The nanobody in this design covers a patch of helix and loop on a TrpR-like protein (YerC/YecD) from Clostridia. Greasy helical side chains make up much of that surface, with a polar, partly acidic loop to one side.

Target sequence: MTKERFPDSAMRTLFAAILALETEAECQAFFTDLCTMSELKSLSQRLMVAALLRQQRTYGEITEATGVSAATISRVSRAMNYGEEGYQLILDRLVGCEVEKDAEIK

Starting nanobody: QVQLQESGGGLVQAGGSLRLSCAASGTISSIFRDGWYRQAPGKERELVAGIFDWGVPFYADSVKSRFTISRDNAKNTVYLQMNSLKPEDTAVYYCAALSSEHRIRVYWGQGTQVTVSS

Residues are numbered sequentially along each chain, without an antibody numbering scheme. All structures and binding outcomes here come from computation, and none has been measured. Each mutant is built on and compared with the baseline, the best design so far.

What does R33V+W54F do? In the binder's CDR1, R33 rests against target V95 and hydrogen-bonds to its backbone. In CDR2, W54 lies on target M48.

Result: Predicted affinity is about the same, and the baseline stays. V33 makes no lasting contact, F54 still covers M48, and the nanobody shifts, with its S30 gaining a hydrogen bond to target E24. That gain may offset what the arginine provided.

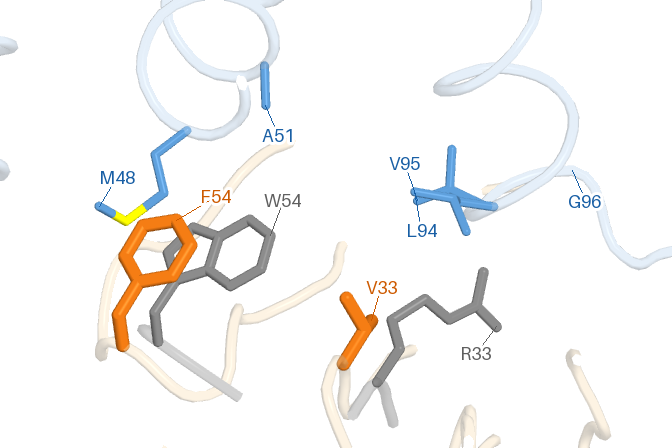
R33V+W54F near target M48, L94 and V95, with old side chains in gray, new ones in orange and target residues in blue. Each close-up shows one of several predicted models, with close polar atoms joined by dashes; a bond that most other predictions lack is treated as absent in the text.

How does F52T+F58Y fare? Both CDR2 phenylalanines touch target V95, with F52 also meeting L94 and F58 meeting Q55.

Result: The pair is expected to reduce affinity and is dropped. The model cannot place this mutant reliably. Threonine removes a ring from a greasy patch and tyrosine brings a hydroxyl to it, so either could be responsible.

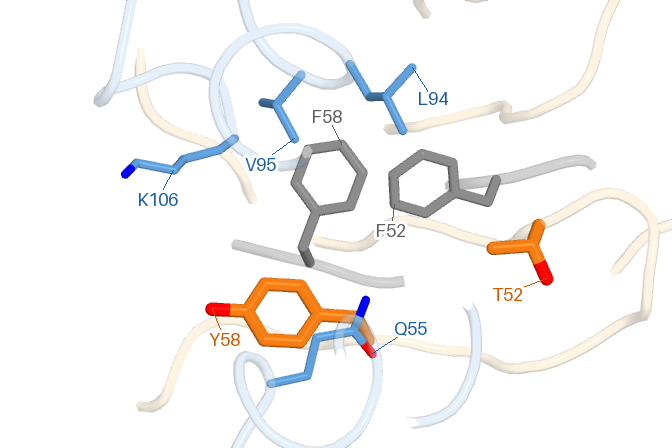
F52T+F58Y beside target Q55, L94 and V95.

What about R33N? This replaces the binder's long, charged arginine, which bonds to the backbone of target V95, with a short amide.

Result: Predicted affinity is higher, and R33N joins the baseline. N33 hydrogen-bonds to the backbone of target L94 instead. Binder S30 also gains a bond to target E24, and binder Y107 settles against target I105. Carbonyls at the end of a helix often lack partners, and a compact donor may reach one with less loss of flexibility than arginine.

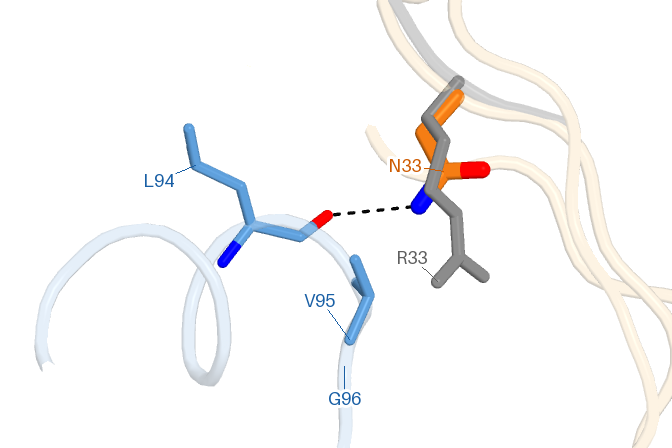
R33N next to target L94, V95 and G96.

Where does N33V lead? It trades the binder's amide, bonded to the backbone of target L94, for a nonpolar group of similar size.

Result: Predicted affinity is lower, so N33 stays. The mutant's position on the target is uncertain, but valine's side chain cannot hydrogen-bond, which suggests that asparagine offers more than small size.

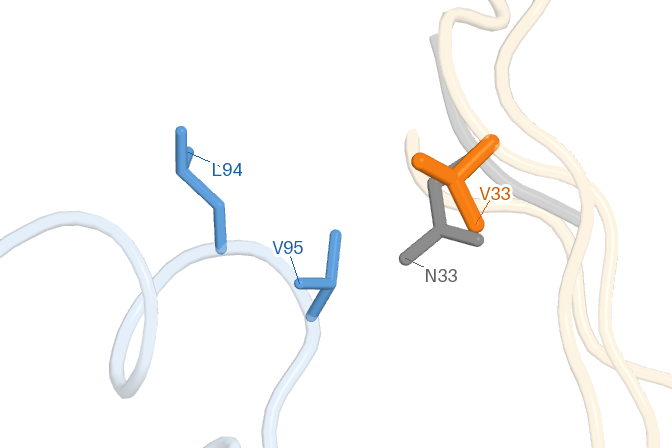
N33V alongside target L94 and V95.

What happens with R103F? In the binder's CDR3, R103 lies along target E22, and their backbones share a hydrogen bond.

Result: This mutation is expected to reduce affinity sharply and is discarded. No dependable binding mode emerges. Phenylalanine could in principle keep the backbone bond, so the likely problem is a rigid, neutral ring replacing a flexible, positive side chain beside an acidic loop.

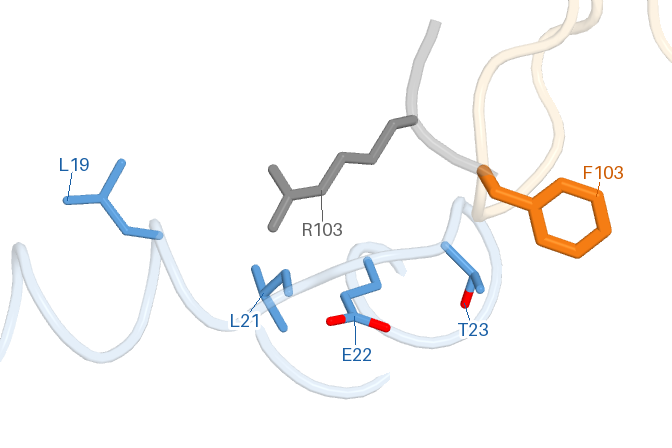
R103F laid onto the baseline's pose, near target L19, L21, E22 and T23.

How does the design respond to R105S? Binder R105, also in CDR3, only grazes target D102 and I105.

Result: Predicted affinity hardly moves, and R105 is retained. S105 has no consistent partner, and binder Y107 loses touch with target I105. Neither contact with the target's tail appears to matter much.

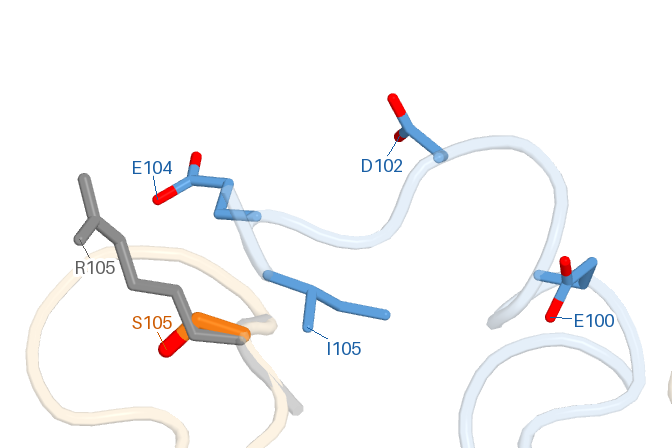
R105S near target E100, D102 and I105.

What comes of R103M+R105I? Both binder arginines become nonpolar: R103, which runs along target E22, and R105, which brushes target D102 and I105.

Result: Predicted affinity is much lower, leaving the baseline as it is. The model finds no convincing placement. Since 105 tolerated serine while 103 did not tolerate phenylalanine, losing R103 is the likelier cause, although isoleucine could add a cost of its own.

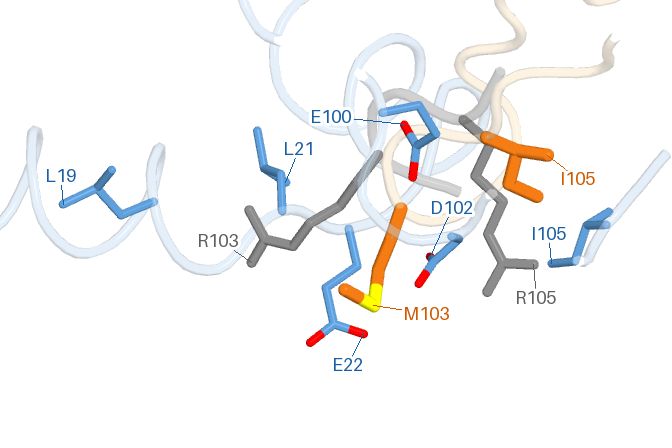
R103M+R105I laid onto the baseline's pose, with target E22, D102 and I105.

What does W54F do alone? The binder's tryptophan covers target M48, and phenylalanine offers a smaller aromatic face.

Result: Affinity is expected to stay about level, so W54 remains. F54 still sits on M48. Methionine's flexible, sulfur-containing side chain pairs well with aromatic rings, and either ring seems to serve.

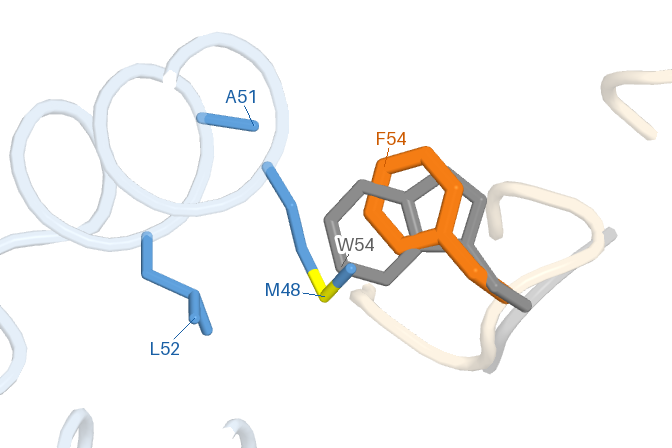
W54F beside target M48, A51 and L52.

How about S30K+H102S? Binder S30 hydrogen-bonds to target E24, while H102 in CDR3 leans on target T23.

Result: Together they are expected to reduce affinity, and neither is kept. With no trustworthy pose, the cause stays open. Lysine may be too long to replace serine's close bond, or serine too small to cover T23.

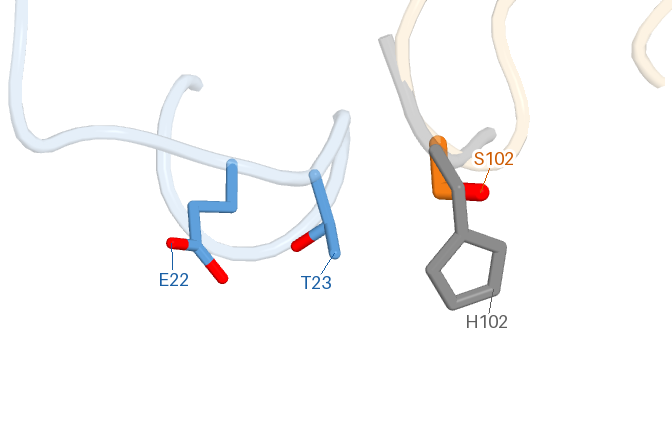
The H102S mutation of this pair, near target E22 and T23.

What is the effect of F52I+L98Y? Binder F52 sits on target L94 and V95, and L98 in CDR3 lightly touches those residues and G96.

Result: Predicted affinity falls steeply, and the pair is set aside. How it would dock is unclear. Isoleucine is greasy but lacks a flat ring, while tyrosine may crowd position 98, and their effects cannot be separated here.

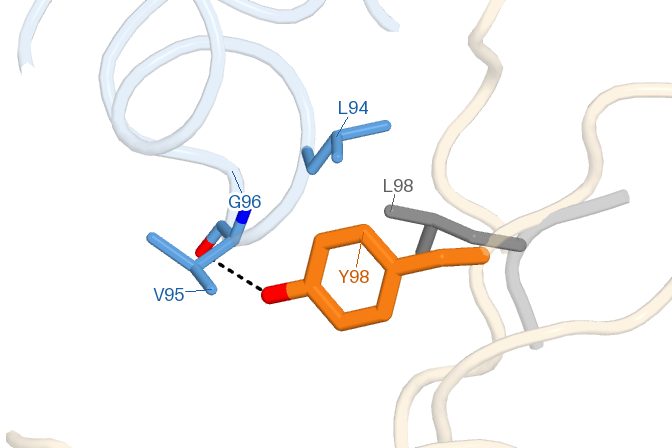
The L98Y mutation of this pair, beside target L94, V95 and G96.

What follows from S30R+W54M? The mutations replace the binder serine bonded to target E24 and the tryptophan lying on target M48.

Result: Predicted affinity is lower, and the baseline holds. R30 forms a salt bridge with E24, M54 keeps contact with M48, and binder V56 reaches target A51, while binder Y107 leaves target I105. These contacts do not readily explain the drop. An exposed salt bridge may earn little, and methionine may cover M48 less well than a ring.

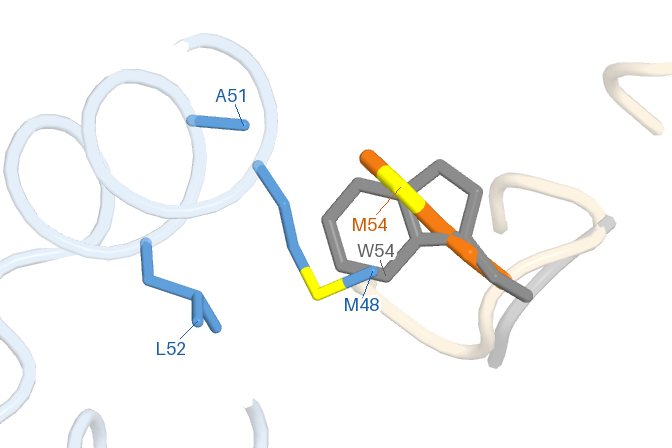
The W54M mutation of this pair, with target M48, A51 and L52.

How does F58Y+R105L compare? Binder F58 nestles against target Q55 and V95, whereas R105 skims target D102 and I105.

Result: This mutant is expected to reduce affinity and goes no further. Its pose is unresolved. Both mutants containing F58Y have lost ground, which casts suspicion on the added hydroxyl, but each carried a second mutation.

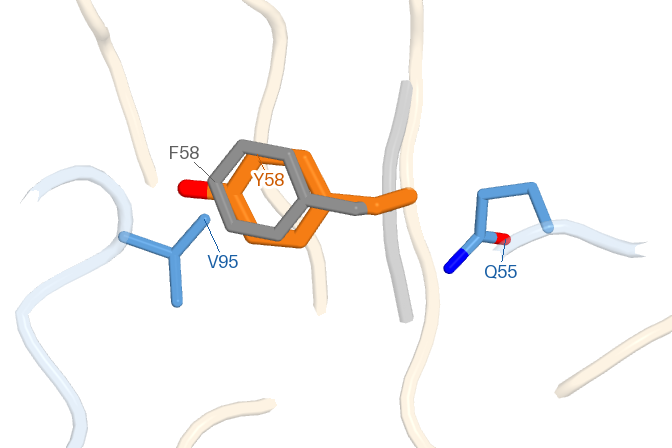
The F58Y mutation of this pair, next to target Q55 and V95.

What about I104L+V106F? These CDR3 residues make only glancing contact, I104 with target R93 and L94, and V106 with target E100, D102 and I105.

Result: A large loss of affinity is predicted, so both original residues stay. The model settles on no clear arrangement, and such light contacts do not account for the loss. These beta-branched residues may help shape CDR3, or phenylalanine may simply be too big.

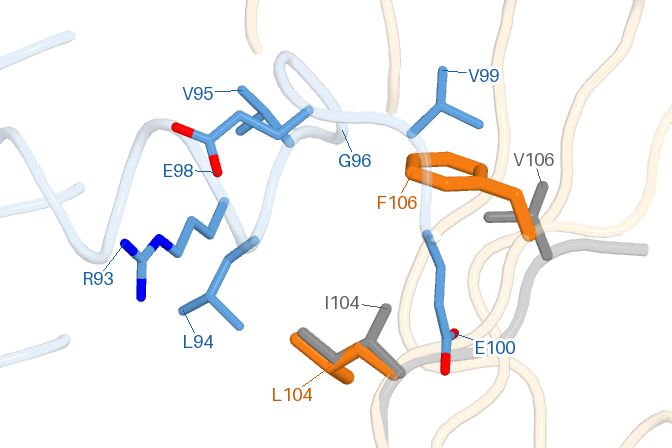
I104L+V106F along target R93, L94, V95 and E100.

What does L98D+V106L bring? Binder L98 sits at the fringe of target L94, V95 and G96, and binder V106 at the fringe of target E100, D102 and I105.

Result: Predicted affinity is far lower, and the mutant is dropped without a credible pose. Aspartate puts a negative charge near greasy side chains and backbone carbonyls, plausibly a poor match. Leucine at 106 could also disturb the loop.

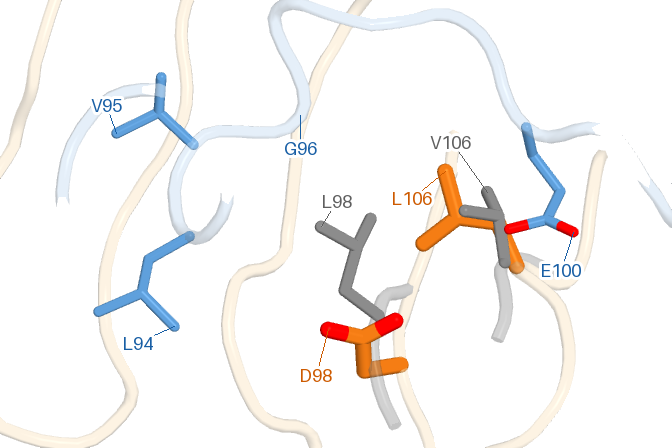
L98D+V106L laid onto the baseline's pose, near target L94, V95, G96 and E100.

Where does E101L+Y107F land? In CDR3, E101 shares a backbone hydrogen bond with target E24, and Y107 rests on target I105.

Result: The pair is expected to reduce affinity, so nothing is carried forward. Its placement is doubtful, and the old contacts offer little explanation, since both could in principle survive. Removing the polar groups might alter how CDR3 folds.

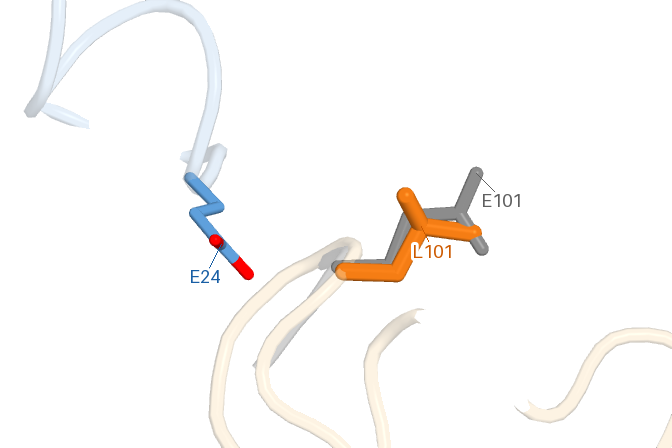
The E101L mutation of this pair, beside target E24.

What happens with F52W? It enlarges the binder's CDR2 ring that sits on target L94 and V95.

Result: F52W is expected to enhance affinity and enters the baseline alongside R33N. W52 keeps L94 and V95 and extends to target A51 and L91. Binder K64 gains a hydrogen bond to the backbone of target Q55, while binder Y107 loses target I105. The broader indole probably fills a hydrophobic hollow between helices that phenylalanine only partly occupied.

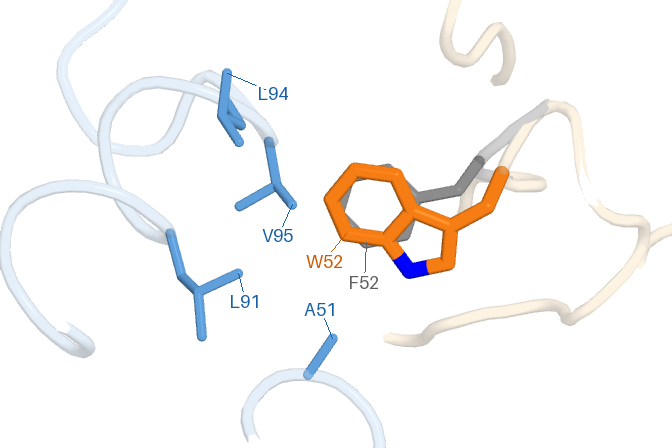
F52W among target A51, L91, L94 and V95.

And W52L? Leucine is a smaller, nonaromatic replacement for the binder tryptophan spanning target A51, L91, L94 and V95.

Result: Predicted affinity drops a long way, and W52 stays. L52 only brushes A51 and L94, and the nanobody moves. Binder W54 loses target L52, and binder P57 loses its backbone bond to target R57. New contacts from binder Y37 to target G96 and binder V106 to target V99 do not appear to compensate. Greasiness alone seems insufficient here, in keeping with the earlier isoleucine mutant.

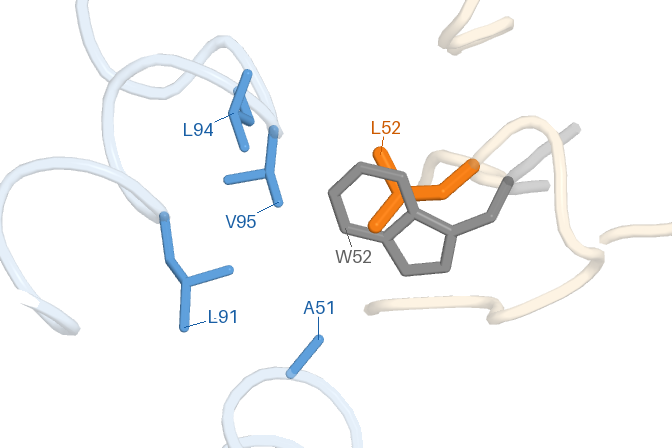
W52L among target A51, L91, L94 and V95.

How does F58M fare? A flexible chain takes the place of the binder's ring against target Q55 and V95.

Result: Predicted affinity is lower, so F58 is kept. M58 touches the same residues, and binder I104 gains contact with target L94. However, binder N33 loses its bond to L94's backbone, and W52 no longer rests on L94. The rigid ring may help keep those residues seated.

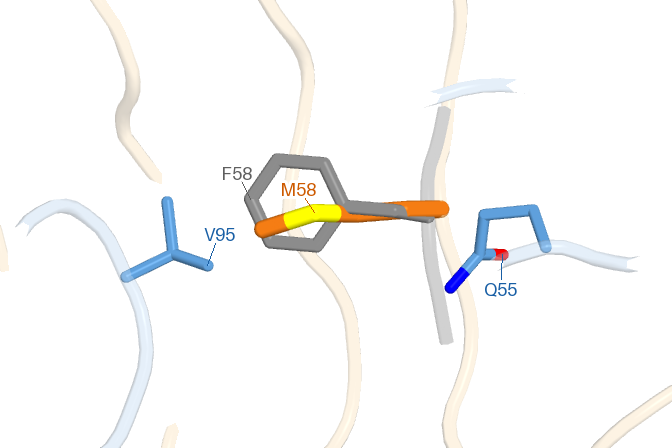
F58M against target Q55 and V95.

What does V56A+L98R do? Binder V56 in CDR2 contacts target L52, while binder L98 just reaches target L94.

Result: The pair is expected to enhance affinity and becomes part of the baseline. R98 lies against target V95, A56 only grazes target L52, and binder P57 loses its backbone bond to target R57. Arginine's long stem may cover V95 while its charge suits the nearby carbonyls, or alanine may let CDR2 settle more comfortably. Neither was tried alone, so the credit cannot be assigned.

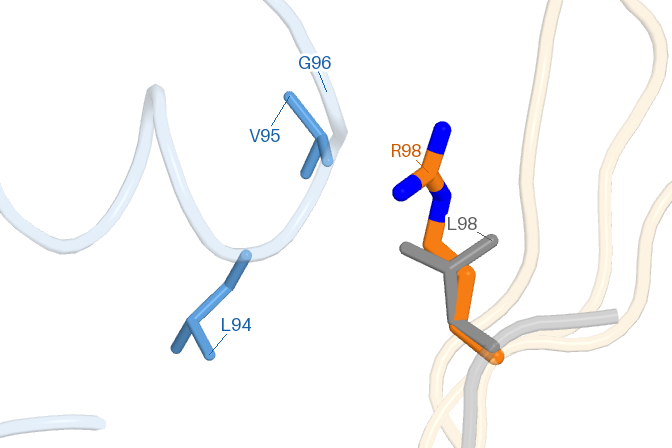
The L98R mutation of this pair, near target L94, V95 and G96.

The best design overall is R33N+F52W+V56A+L98R. Its predicted affinity is far higher than the starting nanobody's, and its interface is modelled with confidence.

Final nanobody: QVQLQESGGGLVQAGGSLRLSCAASGTISSIFNDGWYRQAPGKERELVAGIWDWGAPFYADSVKSRFTISRDNAKNTVYLQMNSLKPEDTAVYYCAARSSEHRIRVYWGQGTQVTVSS

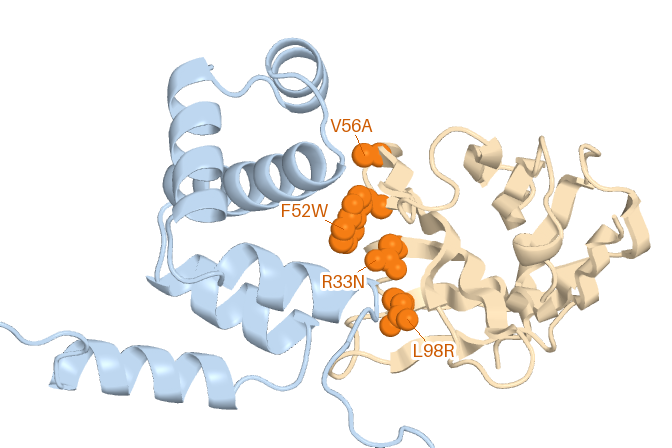
The whole final complex, with the target in pale blue, the binder in pale orange and side chains that differ from the start as orange spheres.

On this target, the predictions favor aromatic cover for the hydrophobic helices. Binder position 52 does best with tryptophan, spanning target A51, L91, L94 and V95. Position 58 prefers phenylalanine against target Q55 and V95, and position 54 accepts tryptophan or phenylalanine over target M48. Binder F32 adds contact with target L94, though it was never varied.

Around that patch, the predictions favor polar partners for the target's backbone, especially asparagine at binder position 33, bonded to target L94. Framework residues Y37 and K64 bond to target V95 and Q55 in the same way. Arginine at binder position 98 is favored together with alanine at 56. At the acidic loop, binder S100, E101 and R103 pair their backbones with target E24 and E22, supported by binder S30 and H102. Arginine is the preferred residue at 103, while 105 tolerates serine.

The predictions argue against giving up the ring at binder position 52 or 58, putting valine in place of N33, or making 103 nonpolar. On the weaker evidence of paired mutants, they also discourage aspartate or tyrosine at 98, tyrosine at 58 and larger side chains at 106.